# Reading a nanobody interface with an archaeal KH-domain protein

The target is an RNA-binding protein from Euryarchaeota, annotated as containing a KH domain. Its binding site combines a helical surface with neighbouring loops and part of a strand.

Target sequence: MEKKRSDSGFHDLKPTIWIGKQGMSDTILDEIQNQIKVRKVIKVKWLSSVEIDPESVAAQSRTKLLQVRGRTMVLGDSKLYQ

Starting nanobody: EVQLVESGGGVVQPGGSLRLSCAASGFTISDYDMYWYRQAAGIERELIASILPDGFKLYVDSVKGRFTISRDNSENTMYLQMNSLRAEDTGLYYCAALKLILGSRYGGVLYYWGQGTLVTVSS

Predicted starting complex, target first:
């Protein structure tokens, strides 16, 4: 069952994780998992010079990929979003 | 000195409504992630709704469409409007506040909790 809750309004959600020139790292994955545990939904942004695969980030962090727009992605808690 | 004080709980019939309040002192609620949790007897606390500093709101499926979270920054108070109440909504309702600190091992360092307000939905 697909429920429409606040997930269609992600523009109000500000980024809280920024992926810089060094790209993905275990530190960034840990931060994603920590923030998801608390907030359930987060927005991650990355520099234009960095190549990021949002599906890979969601898989590695064990989160659900909810949106990709430009150089941002929205990740959600897997239990809350299926 | 930080305090969160919940109020507005009570006994209500199925289908009824209640409005809970969470009055905060010692910090400004608009700077914090604000949460409502509930706990039924013998069960761990569960998140039911949240409102972030930027106004982003989240509800769990079991309360979506029935509960509305809001805040009044001038009163430093968060609210939970609960409509169409069911027996399964019975429990102790807590408000909580957290300030997200980037780079923290756990995504946040300060949790403030209220004492809880009891909601009983019974015929």
């Amino acid at each position: 069952m697909e429920k429409k809750r606040s997930d269609s309004g992600f523009h109000d959600l500000k980024p809280t994780i920024w992926i810089g020139k060094q790209g993905m790292s275990d530190t960034i994955l840990d931060e994603i998992q920590n923030q998801i545990k608390v907030r359930k939904v987060i927005k991650v942004k990355w520099l234009s010079s960095v190549e990021i695969d949002p599906e890979s980030v969601a898989a590695q962090s064990r989160t659900k990929l909810l949106q990709v727009r430009g150089r941002t992605m929205v990740l959600g808690d897997s239990k809350l979003y299926q | 000195e930080v305090q969160l004080v919940e109020s507005g709980g009570g006994v209500v019939q199925p289908g009824g409504s209640l409005r809970l309040s969470c009055a905060a002192s010692g910090f400004t609620i608009s700077d914090y992630d604000m949460y409502w949790y509930r706990q039924a007897a013998g069960i761990e606390r569960e998140l039911i709704a949240s409102i972030l500093p930027d106004g982003f709101k989240l509800y769990v499926d079991s309360v979506k469409g029935r509960f509305t979270i809001s805040r009044d920054n001038s009163e430093n108070t968060m609210y939970l409007q609960m409509n169409s109440l069911r027996a399964e909504d019975t429990g102790l309702y807590y408000c909580a506040a957290l300030k997200l600190i980037l780079g923290s091992r756990y995504g946040g360092v300060l949790y403030y909790w209220g004492q809880g307000t009891l909601v009983t939905v019974s015929s």

Numbering is sequential along each chain, not by an antibody scheme. An interface score from predicted structures decides every verdict, so structures and outcomes alike are computed, not measured.

Initially, the target's Arg39 forms a salt bridge with binder Asp33 and lies against binder Leu52 and Leu100. Next door, target Val38 meets binder Tyr35 and Leu98, while binder Phe56 covers target Phe10, Leu13 and Val41. These binder residues belong to the variable loops CDR1, CDR2 and CDR3. Every substitution is in the binder, and each mutant is compared with the parent sequence, meaning the best design so far.

## 1. D54N, L102D, Y106V and G107S

In CDR2, Asp54 rests against target Lys14. In CDR3, Leu102 meets target Thr16, while Tyr106 and Gly107 lack steady partners. Predicted affinity falls sharply, and the mutant cannot be placed reliably. Removing a charge beside lysine or adding one at a nonpolar contact could be responsible, but the effects are not separable.

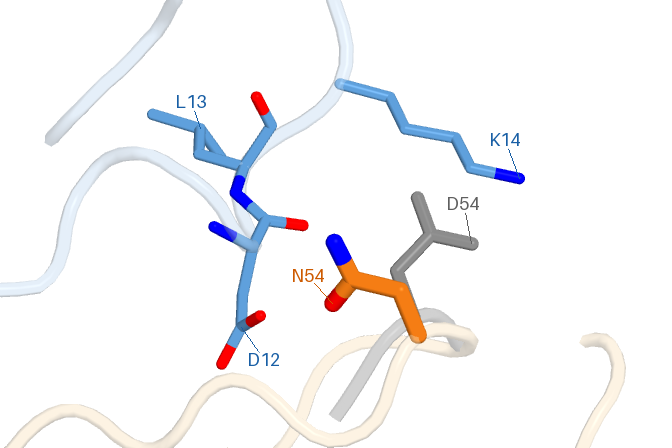
D54N is overlaid on the parent's pose, with the old side chain gray, the new one orange and target Asp12, Leu13 and Lys14 blue. In every panel, a dashed line is a polar contact in that particular model; some don't hold up in repeat predictions, and the text doesn't count them.

## 2. L52D, F56M, G103N and S104R

CDR2's Leu52 touches target Arg39, and Phe56 covers target Phe10, Leu13 and Val41. CDR3's Gly103 and Ser104 graze target Glu31. The combination is predicted to be strongly deleterious. No dependable pose emerges, perhaps because CDR2 gives up hydrophobic surface.

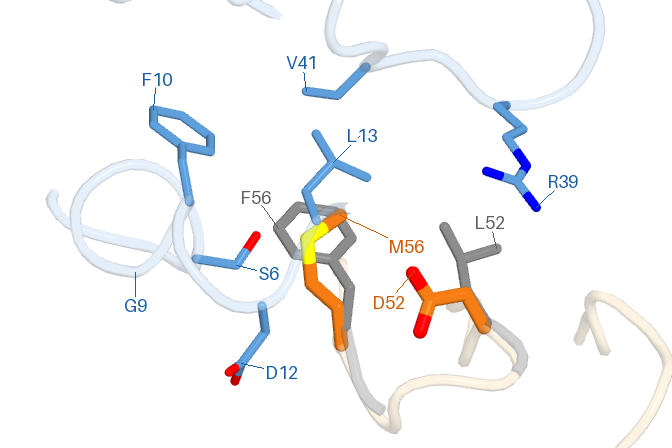
F56M and L52D are overlaid on the parent's pose near target Phe10, Leu13, Arg39 and Val41.

## 3. Y106H

Tyr106 in CDR3 has no lasting contact with the target. Histidine is predicted to be neutral, and the parent sequence stays. The new ring finds no partner either, which probably explains the indifference.

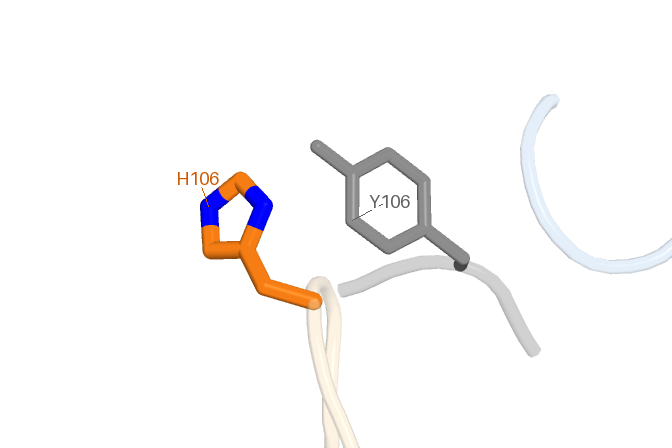
Y106H is shown with the parent overlaid on the new pose and no target residue near enough to draw.

## 4. L102F

Leu102 in CDR3 leans on target Thr16. Phenylalanine is predicted to weaken binding and leaves the pose uncertain. Both side chains are hydrophobic, so size or shape may be the difficulty.

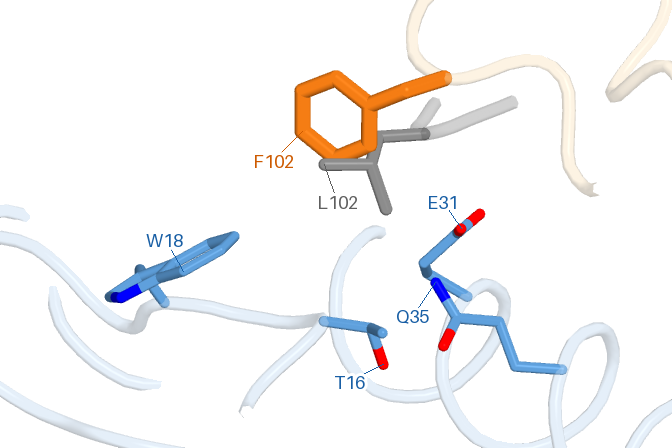
L102F appears beside target Thr16, Trp18, Glu31 and Gln35.

## 5. L52I, P53N, Y59F and L98P

In CDR2, Leu52 contacts target Arg39, Pro53 skims it, and Tyr59 has no steady partner. CDR3's Leu98 meets target Val38. The mutant underperforms badly in silico, with no trustworthy pose. Proline restricts the backbone, so removing one and introducing another may reshape both loops.

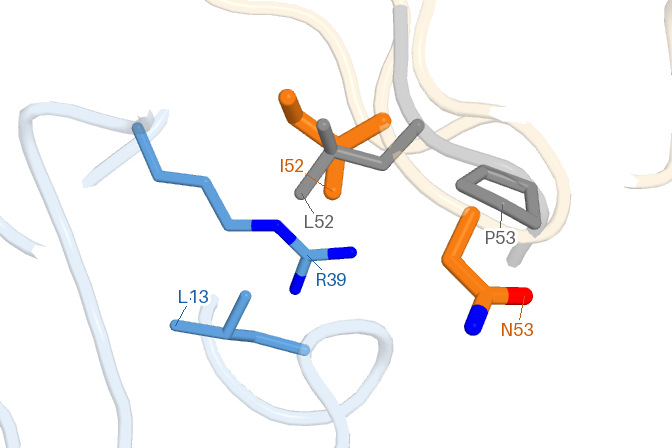
L52I and P53N are overlaid on the parent's pose beside target Leu13 and Arg39.

## 6. L52F

Leu52 in CDR2 lies along target Arg39. With phenylalanine, predicted affinity rises, and this mutant becomes the parent sequence. The ring keeps the arginine contact and also reaches target Leu13. A broad, flat side chain seems suited to spanning the gap between them.

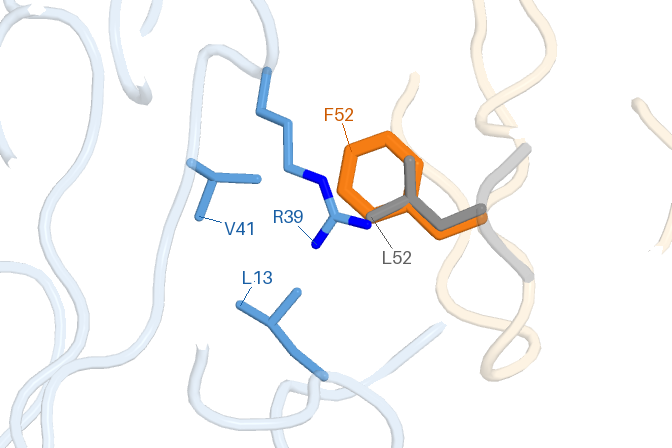
L52F is shown with target Leu13, Arg39 and Val41.

## 7. L58F

CDR2's Leu58 now sits against target Val41, Leu80 and Tyr81. The mutant is inferior by the score. Phe58 keeps Leu80 and Tyr81, but Val41 meets binder Phe52 instead, and the binder's framework Val60 loses Leu80. The larger ring probably disturbs a fit that leucine shares with its neighbours.

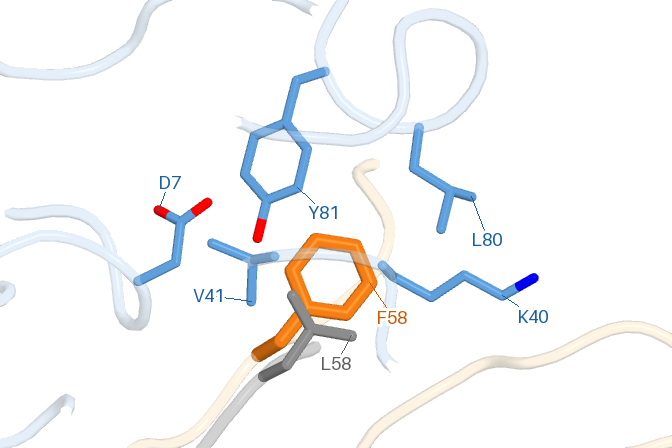
L58F appears among target Lys40, Val41, Leu80 and Tyr81.

## 8. L98F and L100I

Within CDR3, Leu98 contacts target Val38, and Leu100 contacts target Gln35 and Arg39. The pair is predicted to be deleterious. Phe98 still meets Val38, whereas Ile100 retains only Arg39. Isoleucine branches closer to the backbone and may reach across the helix less well, though either substitution could carry the cost.

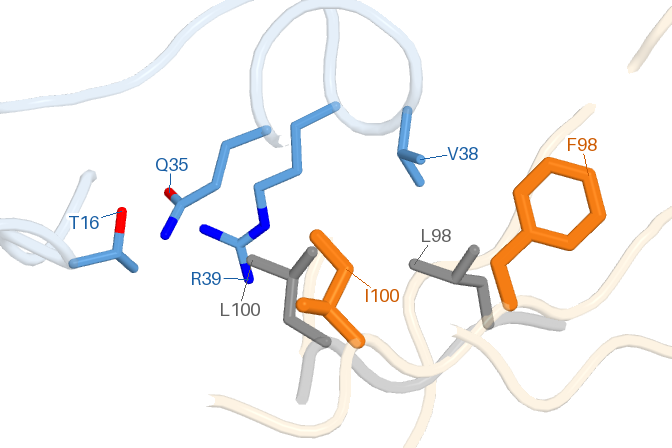
L100I and L98F are shown with target Thr16, Gln35, Val38 and Arg39.

## 9. L100W

Leu100 spans target Gln35 and Arg39. With tryptophan there, predicted affinity falls steeply and no reliable complex is found. The bulky indole may not fit against the helix.

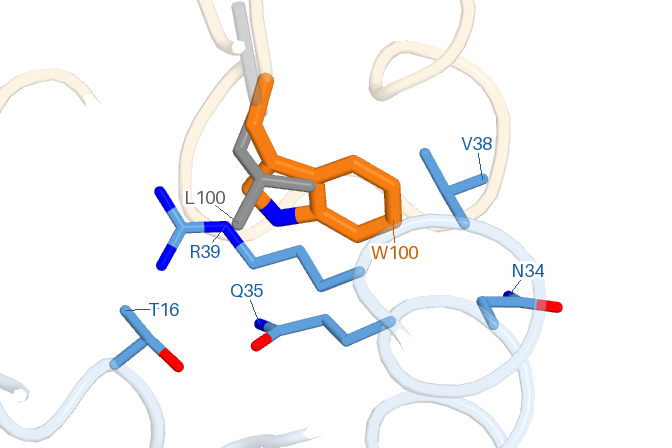
L100W appears near target Thr16, Gln35, Val38 and Arg39.

## 10. D54E

Asp54 in CDR2 touches target Asp12 and Lys14 and hydrogen-bonds to the Lys14 backbone. Glutamate is predicted to strengthen binding and joins the parent sequence. It gives up Asp12, preserves the Lys14 interactions and adds a salt bridge to target Arg39. The extra methylene apparently carries the same negative charge within reach of the arginine.

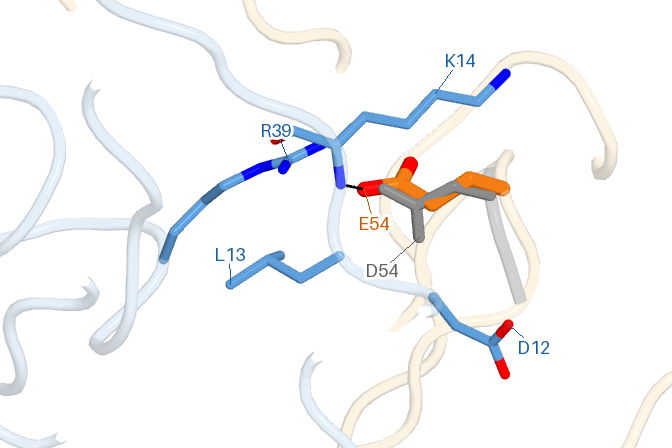
D54E is shown with target Asp12, Leu13, Lys14 and Arg39.

## 11. D33W and G103Y

CDR1's Asp33 pairs with target Arg39, and CDR3's Gly103 brushes target Glu31. By the score, the mutant is far inferior, and its placement is unresolved. Losing the salt bridge is a plausible cause, although replacing a flexible glycine may also matter.

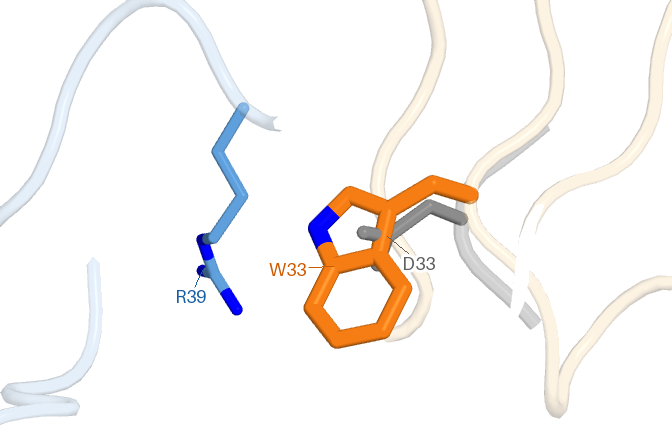
D33W appears next to target Arg39.

## 12. S104G and G107T

In CDR3, Ser104 only grazes target Glu31, and Gly107 has no regular partner. This mutant outperforms the parent sequence in silico and replaces it. Gly104 makes no steady contact, while Thr107 settles against Glu31. Farther away, binder Phe56 meets target Ser8, binder Lys57 makes a backbone hydrogen bond to that serine, and binder Lys64 forms a salt bridge with target Asp7. Moving the glycine may let the loop, and with it the binder, sit differently.

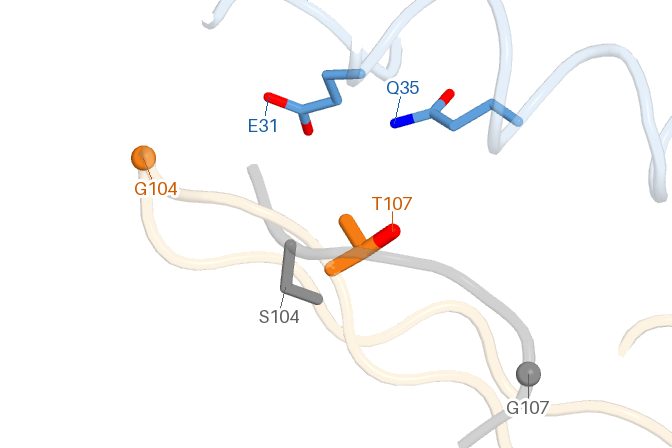
S104G and G107T are shown near target Glu31 and Gln35, with the parent overlaid on the new pose.

## 13. L58N

Leu58 nestles among target Val41, Leu80 and Tyr81. Asparagine is predicted to weaken binding greatly. It hydrogen-bonds to Tyr81, but the leucine's nonpolar contacts disappear, binder Val60 leaves Leu80, and the contacts with target Ser8 vanish. The polar bond seems poor compensation for the lost hydrophobic burial.

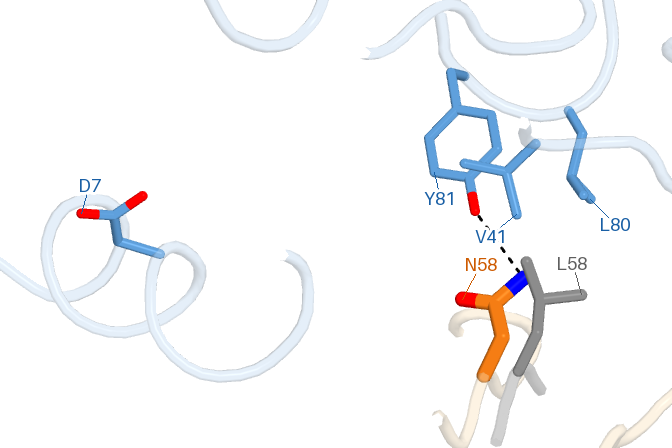
L58N appears with target Asp7, Val41, Leu80 and Tyr81.

## 14. P53E, I101G, R105K and Y106N

CDR2's Pro53 skims target Arg39. In CDR3, Ile101 has no steady partner, while Arg105 and Tyr106 lightly touch target Glu31 and Asn34, respectively. The set is predicted to be beneficial and is carried forward.

Asn106 lies against Glu31, hydrogen-bonds to it and makes a backbone hydrogen bond with Asn34. Glu53 stays marginal, and Gly101 and Lys105 lack lasting contacts. The pose shifts: binder Phe52 gains target Val41 and binder Leu110 gains target Val38, while the links to target Asp7 and Ser8 go. A small amide plausibly suits this polar helix face, but no substitution can be credited alone.

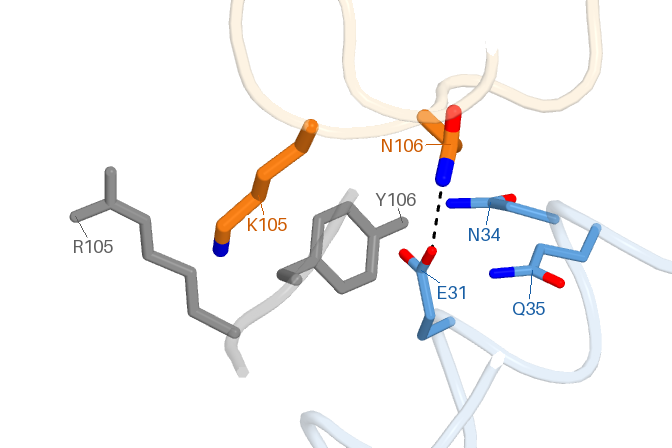
Y106N and R105K are shown near target Glu31, Asn34 and Gln35, with the parent overlaid on the new pose.

## 15. L58D

Leu58 now contacts target Lys40, Leu80 and Tyr81. Predicted affinity falls markedly with aspartate. It touches and hydrogen-bonds to Tyr81, but the pose moves, and binder Tyr35, Leu47 and Val60 lose target Val38, Lys40 and Leu80, respectively. A carboxylate is costly to remove from water and probably suits this greasy patch poorly.

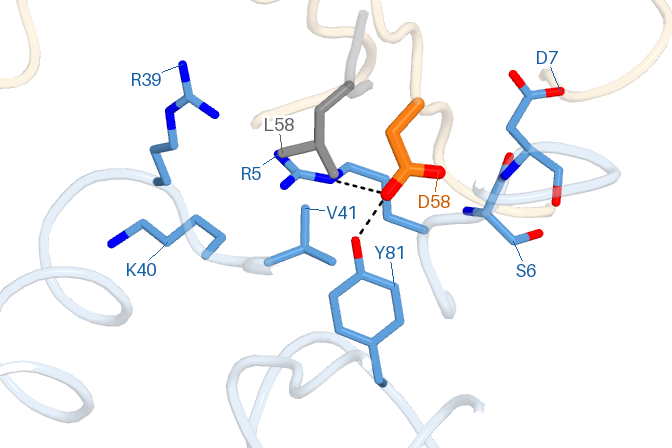
L58D appears near target Asp7, Arg39, Lys40, Val41 and Tyr81.

## 16. L58Y and L100M

Leu58 meets target Lys40, Leu80 and Tyr81, and Leu100 meets target Thr16, Gln35 and Arg39. In silico, the mutant underperforms by a wide margin. Tyr58 keeps only Tyr81, and Met100 trades Thr16 for target Val38. Binder Val60 loses Leu80, and binder Asn106 loses target Glu31. The ring may misfit as in L58F, with methionine possibly adding to the penalty.

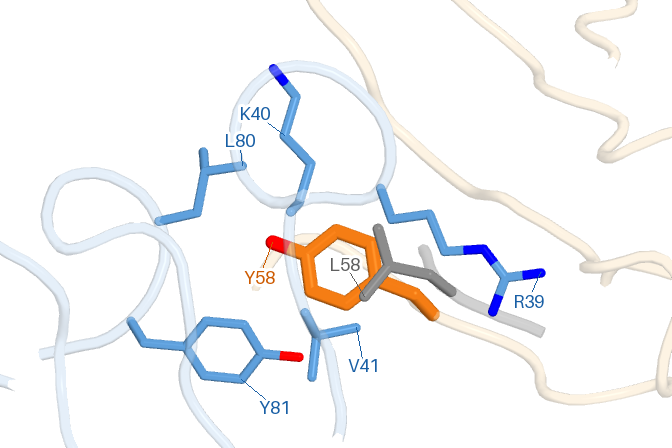
L58Y is shown among target Lys40, Val41, Leu80 and Tyr81.

## 17. D33Y, F52E, L98V and G108A

Asp33 pairs with target Arg39, Phe52 covers target Leu13, Arg39 and Val41, and Leu98 meets target Val38. CDR3's Gly108 brushes target Asn34, Lys37 and Val38. Together, the substitutions are predicted to be severely deleterious, leaving no credible pose. Removing both a salt bridge and an aromatic ring around Arg39 likely undermines the centre of the interface.

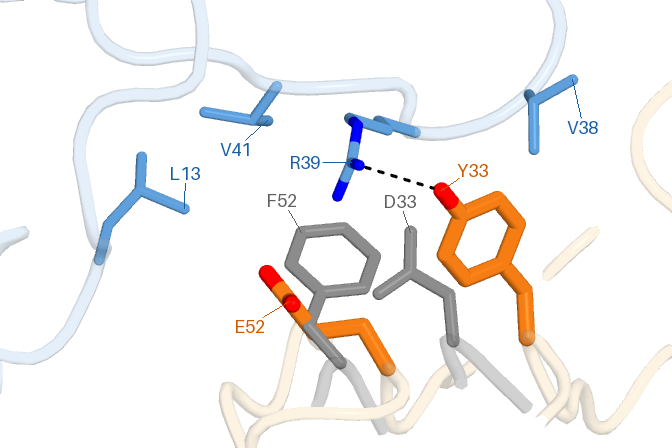
F52E and D33Y appear with target Leu13, Val38, Arg39 and Val41.

## 18. F52K, F56Y, T107A and G108L

Phe52 contacts target Leu13, Arg39 and Val41, and Phe56 contacts target Phe10, Asp12, Leu13 and Val41. Thr107 and Gly108 graze the target helix around Asn34. The mutant is far inferior by the score.

Lys52 touches Arg39 and hydrogen-bonds to its backbone but loses Leu13 and Val41, whereas Tyr56 keeps the old partners. Ala107 stays marginal, Leu108 finds no steady contact, and binder Asn106 loses target Glu31 and Asn34. Reduced hydrophobic cover and a disturbed CDR3 may both contribute.

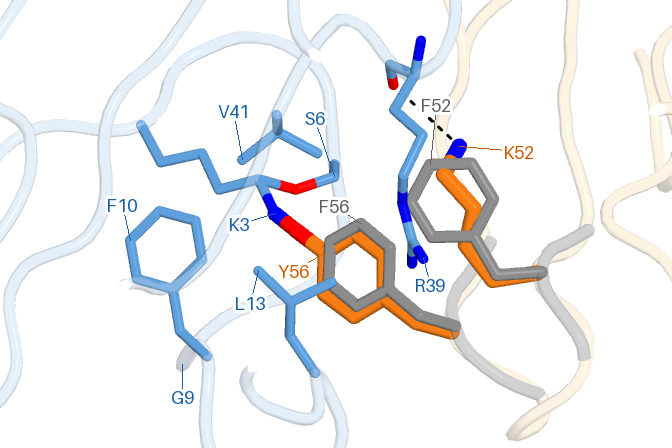
F56Y and F52K are shown with target Phe10, Leu13, Arg39 and Val41.

## What this target wants from a binder

The best design is mutant 14, which carries L52F, P53E, D54E, I101G, S104G, R105K, Y106N and G107T. It is far superior to the starting nanobody by the score, and its interface is predicted with confidence.

Final sequence: EVQLVESGGGVVQPGGSLRLSCAASGFTISDYDMYWYRQAAGIERELIASIFEEGFKLYVDSVKGRFTISRDNSENTMYLQMNSLRAEDTGLYYCAALKLGLGGKNTGVLYYWGQGTLVTVSS

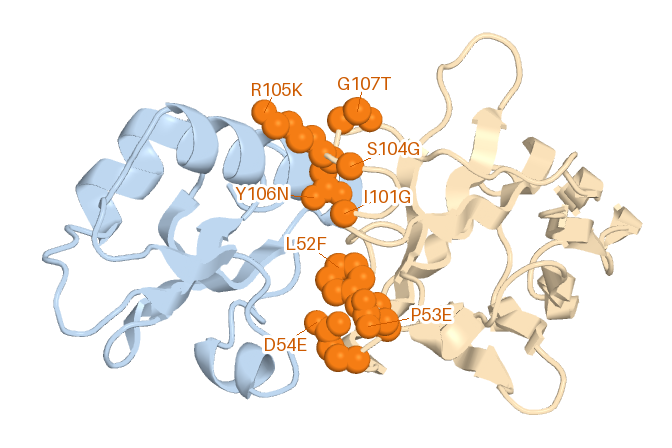
The whole final complex shows the target in pale blue and the binder in pale orange, with side chains that differ from the start as orange spheres.

The predictions favor surrounding target Arg39 with both charge and nonpolar surface. Binder Asp33 and Glu54 supply salt bridges, while Phe52 and Leu100 lie against it. The clearest evidence, from single substitutions, supports an aromatic ring at 52 and the longer acid at 54.

Around this centre, they favor closely fitted hydrophobic side chains. Binder Phe56 covers target Phe10, Leu13 and Val41, and binder Tyr35, Leu98 and Leu110 gather around target Val38. Binder Leu47, Leu58 and Val60 together cover target Lys40, Leu80 and Tyr81. At the polar edge, a small hydrogen-bonding residue such as binder Asn106 appears to suit target Glu31 and Asn34, though it is tested only alongside other substitutions.

The predictions disfavor aromatic, polar or acidic replacements for binder Leu58, and large rings at 100 or 102. Charged residues at 52 and the loss of Asp33 also look risky, although that evidence comes only from combinations. Above all, they argue against giving up a well-fitted hydrophobic contact for a new hydrogen bond.